Scientist: The target is a CENP-V/GFA domain-containing protein from Pseudomonadota: MSRSGGCLCGKVRYEAKADPMMTGVCHCKNCQKQAGSAFSTLAAFQKADLSFSGEMSLYEDSDTDTGNTVKRFFCGTCGSPLYSQVPAQPDMAYLKTGTLDDTEGFVAMFHCWSSTKQDWVELNPDVPAFEQNPPG

The starting nanobody, with both chains numbered sequentially, is: EVQLVESGGGLVQPGRSLTLSCAASGFPVSRAAMTWYRQAPGKQRELVAFILPGIIYYADSVKGRFTISRDNAKNSIYLQMNSLRPEDTALYYCAARGYTSTRTLRVDHYWGQGTQVTVSS

The predicted pose of the binder on its target:
């Protein structure tokens, strides 16, 4: 069995045929706005391991704190964010884990942008927290 | 069966170096989140260093002195500890996080038994 998910309206669906490279939580302000939430929960997959059906819209978010453009893919009908790509890792897709059909058992392996974390959110001290993006 | 076995601990004088090893079996270290923790007697567990493909983290107390690395051929991770101080005295142990489901993102957490590092003159 494989991991599957999609947007709220069902027009965009995906299947992941391998484990993600990692799971994490991003607290940057752009992720907060795109997710409409205190943070974004992400799983990094190789693009080759994902297959999508249905049309997605693209927002090229060039006004980021790093100066890097982030490609943010979403359903143009219902607005659900699906995944992001960054230029430093062109073969990776950062899937929005809230779009999975089964969301049980999520664990963040690290947090990024803890410098802009909302103050009510508490982090597990056993999990690394980077003030910005991890180096490298 | 997943196993993590630490080695390389010992008694050393301040300012010296040690290399700790964590040999893994039952999963590939190349695909796991691997962490070194330490715990001194009567203290809370402290995250020391973390490695994931493309990501390395160090606690502030060890930055510039400790280096984590991965050897996929030996299925092992290492902690090179330089400029050791008495406050580095602790039981050091490695841990791994791995996915246990092909349908969800559920992750299990595996722990080693630890190797003692004592820094004393």

All structures and binding effects here are computed predictions, not measurements.

What would you expect I55Y+Y99K+L105F to do to binding? Binder I55 touches target F110, F130 and P134, Y99 meets target P20 and M109, and L105 sits against target A43, L100 and F106.

Colleague: Probably weaken it greatly. No reliable pose emerges. Added bulk and charge may suit these hydrophobic surfaces poorly, but no single substitution can be blamed.

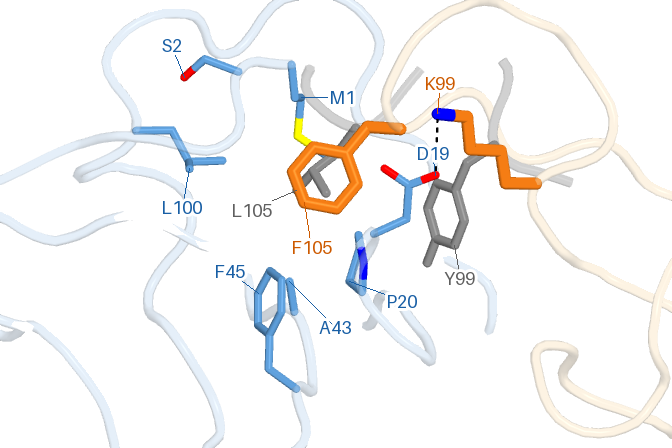
L105F and Y99K, with old side chains gray, new ones orange, and target residues, including P20, A43 and L100, blue. The close-ups each come from a single predicted structure, whose polar contacts are dashed; the discussion ignores those that don't recur across predictions.

Scientist: Is R97Y+Y99L+L105F expected to bind worse than the start? It changes binder Y99 and L105 again, plus R97, which grazes target M109 and D126.

Colleague: Yes, it is predicted to be far worse, with no dependable pose. Both variants share L105F, hinting that a ring fits badly there.

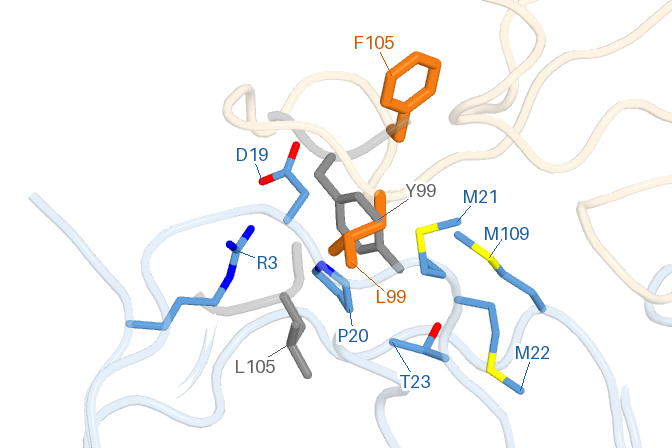
L105F and Y99L overlaid on the earlier pose, near target R3, P20 and M109.

Scientist: Would R103T+T104S+H109K make the binder better? R103 forms a salt bridge with target D102, T104 touches target R3 and D102, and H109 has no lasting contact.

Colleague: Probably, yes, and it becomes the running best. T103 hydrogen-bonds to target D102, and K109 brushes target D126. Binder S104 and V107 gain hydrogen bonds to the backbones of target E104 and G105, respectively, which may secure the binder's CDR3 loop.

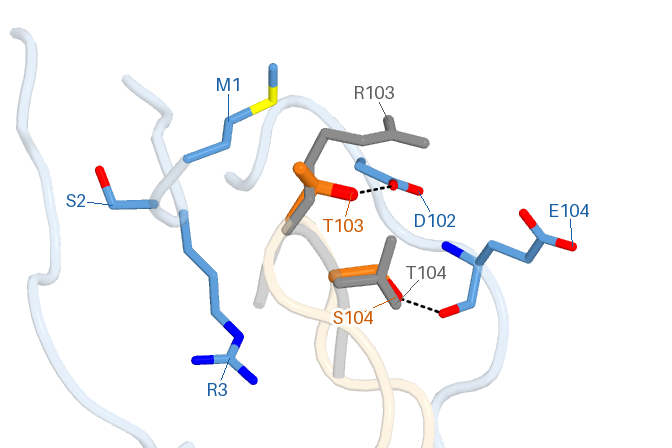
T104S and R103T near target R3, D102 and E104.

Scientist: Relative to that, would T103R+R106K+V107E be expected to raise or lower binding? T103 bonds to target D102, R106 pairs with target E104, and binder V107 contacts the target's G105 and V107.

Colleague: It is predicted to lower it sharply. The pose shifts and all three positions disengage. Glutamate facing a hydrophobic valine is a plausible cause.

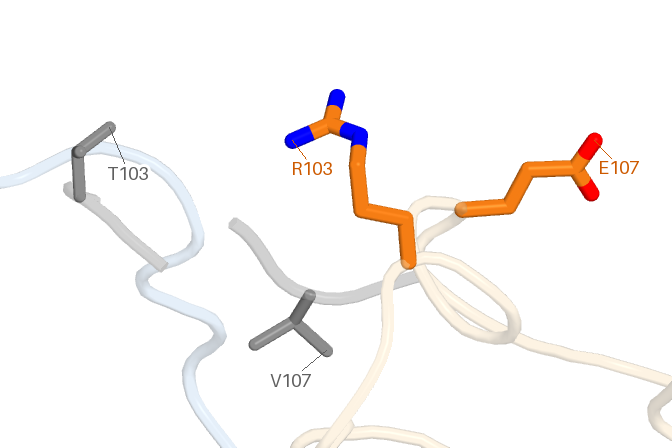
T103R and V107E, with the previous binder overlaid on the new pose and no target residues drawn.

Scientist: What should G54S+Y99P+L105V do? G54 skims target P135, Y99 now hydrogen-bonds to the backbone of target T23, and L105 reaches target T97 and L100.

Colleague: It is expected to weaken binding greatly. P99 keeps only target M109, and V105 moves toward target M1 and D19. Proline may distort CDR3 as well as remove the tyrosine's contacts.

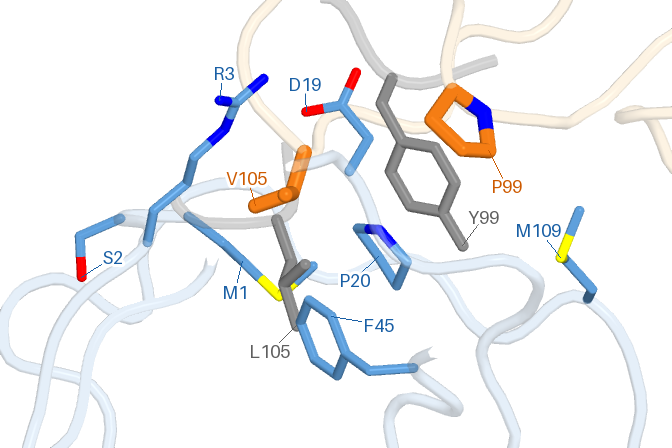
L105V and Y99P near target D19, P20 and M109.

Scientist: Is L52W+P53Y+L105Y predicted to bind worse than the running best? L52 rests on target M22 and F110, P53 grazes target M21, and L105 touches target L100.

Colleague: Yes, it is expected to. W52 and Y53 both lie against target M21, but Y105 leaves target L100 and hydrogen-bonds to target R3. Binder S101 and T103 lose their hydrogen bonds, suggesting that the rings gain contact at CDR3's expense.

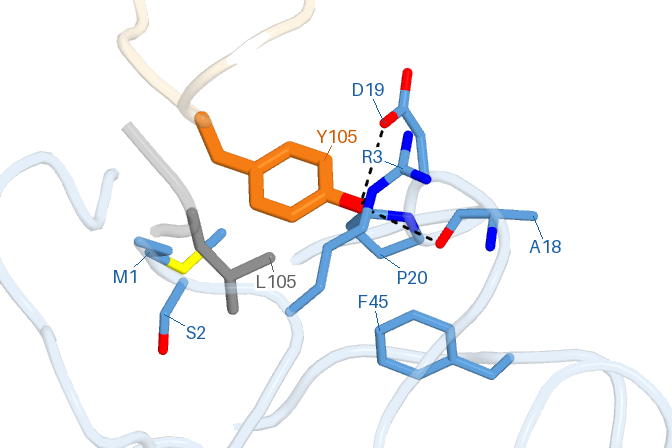
L105Y near target R3, D19 and P20.

Scientist: Would R31K+Y99I+T102S be an improvement? R31 lightly touches target D19 through M21, Y99 spans target P20, T23 and M109, and T102 shares a backbone hydrogen bond with target R3.

Colleague: Probably, yes, so all three carry forward. I99 keeps target P20 and M109, while K31 and S102 make little contact. Binder L52 regains target M109, and binder K109 forms a salt bridge with target D126. The smaller isoleucine may let other residues settle closer.

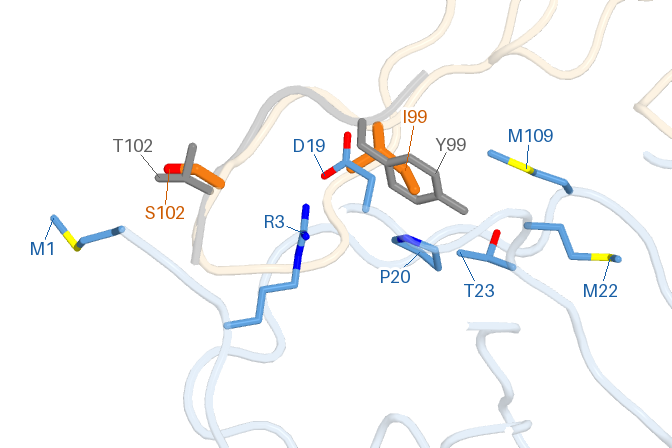
Y99I and T102S near target R3, P20 and M109.

Scientist: Would I55L+G98E+V107A be expected to raise or lower binding? I55 nestles among target M22, F110, F130 and P134, G98 brushes target M109, and binder V107 holds the target's G105 and V107.

Colleague: Lower it greatly, according to the prediction. L55 loses target M22, A107 has no stable contact, and E98 gains no partner. Lost hydrophobic packing and an unpaired charge could both contribute.

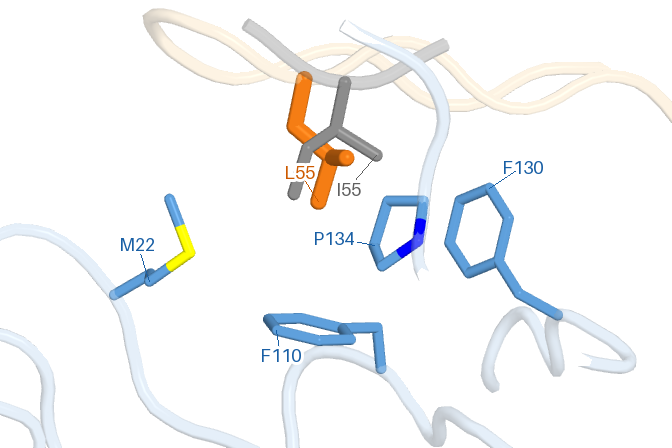
I55L near target M22, F110, F130 and P134.

Scientist: What would you expect from P28L+R97L+L105V? P28 has no regular partner, R97 skims target M109 and D126, and L105 touches target P20, L100 and F106.

Colleague: Predicted binding is about the same, so the running best stays. L28 remains free, L97 meets target M109, and V105 touches target T23, T97 and L100. The new packing may offset the loss of binder K109's salt bridge.

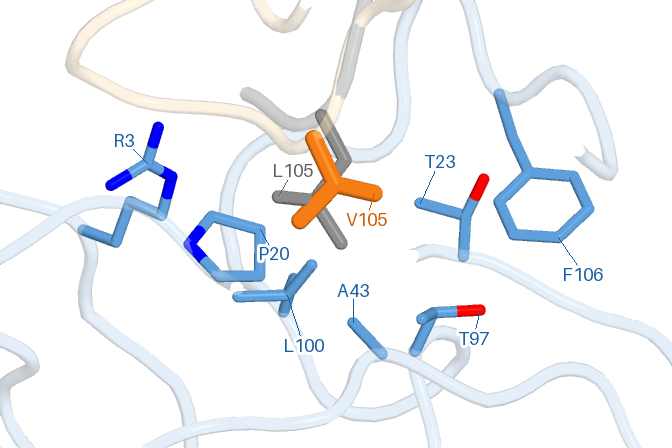
L105V near target T23, T97 and L100.

Scientist: Is G54S+S101G+T103P expected to bind worse? G54 grazes target P135, the S101 backbone hydrogen-bonds to target R3, and T103 bonds to target D102.

Colleague: Yes, far worse in the prediction. S54 stays peripheral, both bonds disappear, and binder S104 also loses its bond to target R3. Flexible glycine and rigid proline may reshape the loop, and proline lacks threonine's hydroxyl.

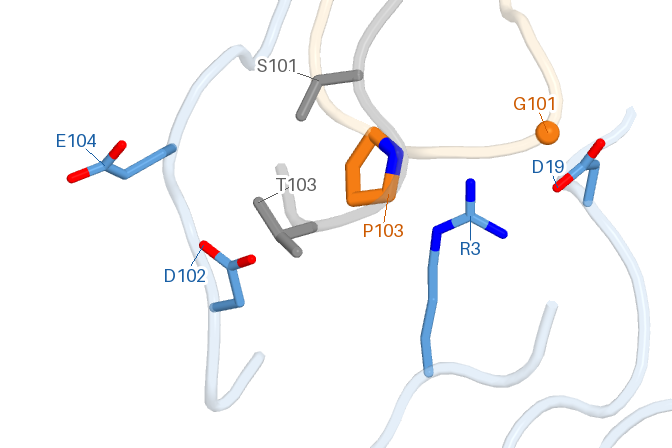
T103P and S101G near target R3 and D102, with the previous binder overlaid on the new pose.

Scientist: Would R97L+I99V+L105V make it better? R97 brushes target M109, I99 lies on target P20 and M109, and L105 reaches target L100 and F106.

Colleague: Probably not; it looks far worse, with no trustworthy pose. R97L+L105V is tolerated alongside P28L, so shortening position 99 as well may remove too much packing.

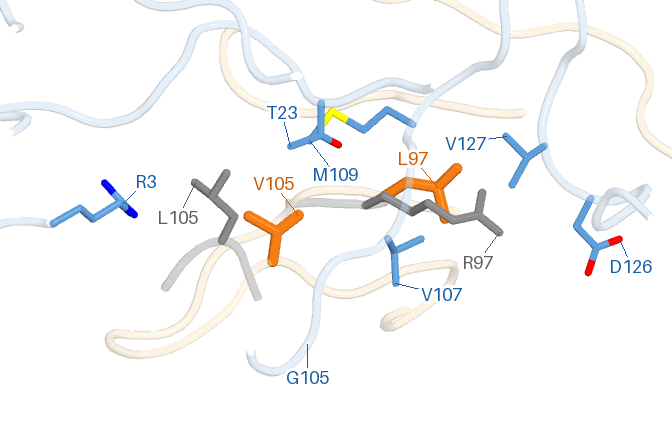
L105V and R97L overlaid on the earlier pose, near target T23, M109 and D126.

Scientist: Is P53V+G54S+T100V predicted to raise or lower binding? Binder P53 and T100 have no persistent contacts, and G54 just reaches target P135.

Colleague: It is expected to raise it, making this the running best. V53 packs against target M21 and M22, while S54 stays marginal and V100 makes no lasting contact. Valine against two methionines is the likeliest explanation, though it is not tested alone.

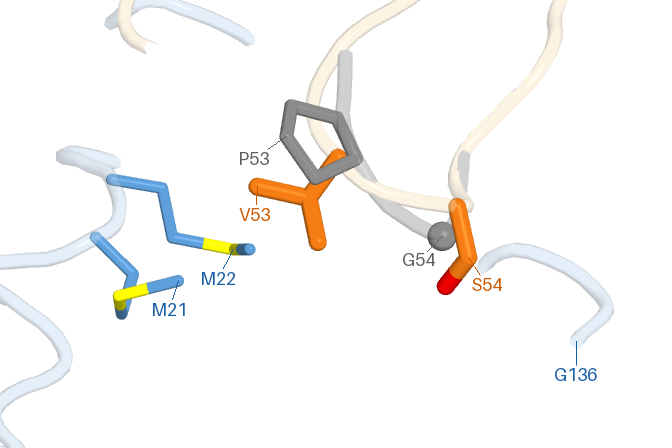
P53V and G54S near target M21, M22 and G136.

Scientist: What should I56F+I99W+V107H do? I56 skims target F130, I99 touches target P20 and M109, and binder V107 pairs its backbone with target G105.

Colleague: It is predicted to weaken binding. F56 changes little, W99 adds target D19 and T23, and H107 bonds to the backbone of target V107 instead of G105. Binder L105 loses target R3, but contacts broaden overall, so they do not readily explain the result.

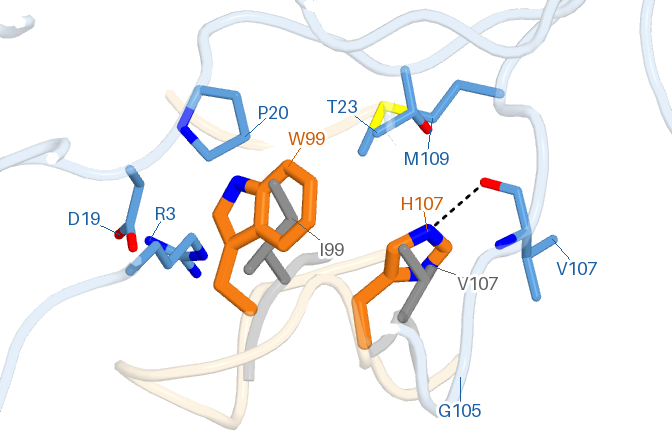
I99W and V107H near target P20, G105, V107 and M109.

Scientist: Is G98V+S101A+L105V expected to bind worse than the running best? G98 grazes target M109, S101 bonds to target R3, and L105 contacts target P20, L100 and F106.

Colleague: No, it is predicted to bind better, and it carries forward. V98 still only grazes target M109, and V105 fits against target P20, A43 and L100. The backbone bond to target R3 passes from position 101 to binder V100, and I99 gains target M22. Since L105V also appears in neutral and much poorer variants, the gain may reflect a joint adjustment of the loop.

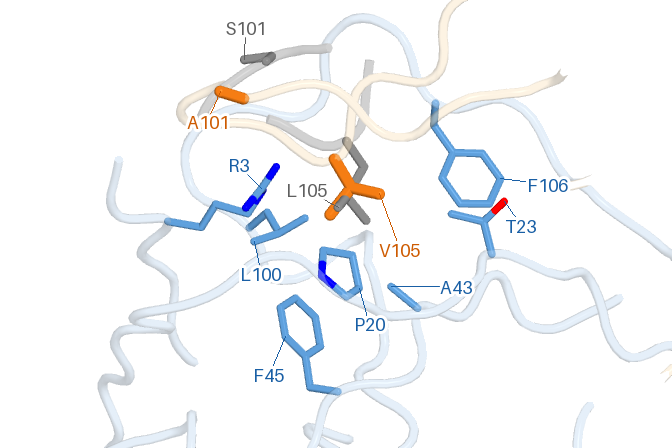
L105V and S101A near target R3, P20, A43 and L100.

Scientist: Would A33M+L52K+I55V improve it? A33 touches target M109, L52 covers target M22, M109 and F110, and I55 extends to target F130 and P134.

Colleague: Probably not; it looks far worse. M33 adds target F110 and P128, and K52 bonds to the backbone of target M21, but V55 nearly loses contact. Binder L47 and F50 also lose packing. Charge and altered bulk may unsettle this hydrophobic patch.

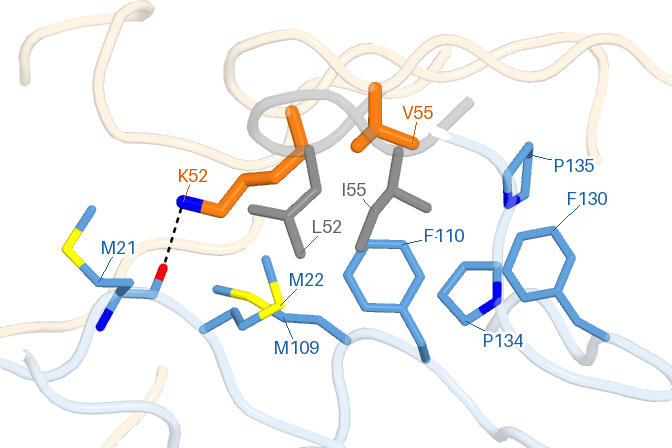
L52K and I55V near target M21, M22, F110 and F130.

Scientist: Which design is best overall?

Colleague: The one carrying R31K+P53V+G54S+G98V+Y99I+T100V+S101A+T102S+R103T+T104S+L105V+H109K. It has a confidently modelled interface and is predicted to bind far better than the start: EVQLVESGGGLVQPGRSLTLSCAASGFPVSKAAMTWYRQAPGKQRELVAFILVSIIYYADSVKGRFTISRDNAKNSIYLQMNSLRPEDTALYYCAARVIVASTSVRVDKYWGQGTQVTVSS

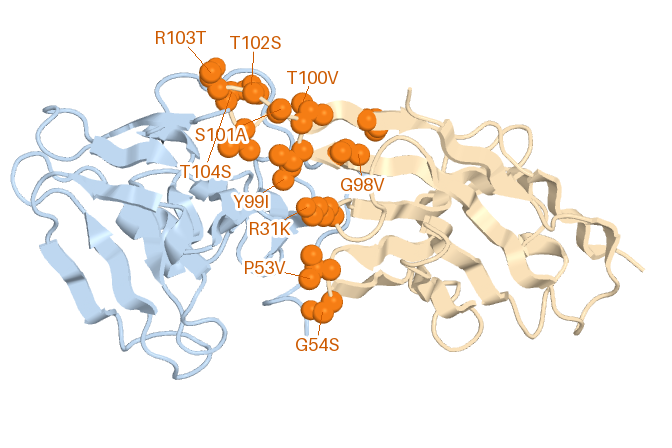
The final complex, with the target pale blue, the binder pale orange, and side chains that differ from the start as orange spheres.

Scientist: What does this target want from a binder?

Colleague: The predictions favor hydrophobic cover over target M22, M109, F110, P128 and F130, supplied by binder A33, aliphatic L52, V53 and I55, and aromatic F50 and Y57. In the binder's framework, Y37, R45 and L47 hold target D126 through a hydrogen bond, a salt bridge and packing, though no variant tests them.

In CDR3, they favor isoleucine at 99, valine or leucine at 105 depending on its neighbors, and valine at 107. Small hydroxyl side chains at 103 and 104 suit target D102 and the E104 backbone, while the loop's own backbone bonds to target R3 and G105.

They disfavor aromatic rings at binder position 105, charges at 52, 99 or 107, proline at 99 or 103, and replacing I55 or V107. Because substitutions always come in groups, each of these preferences remains an inference.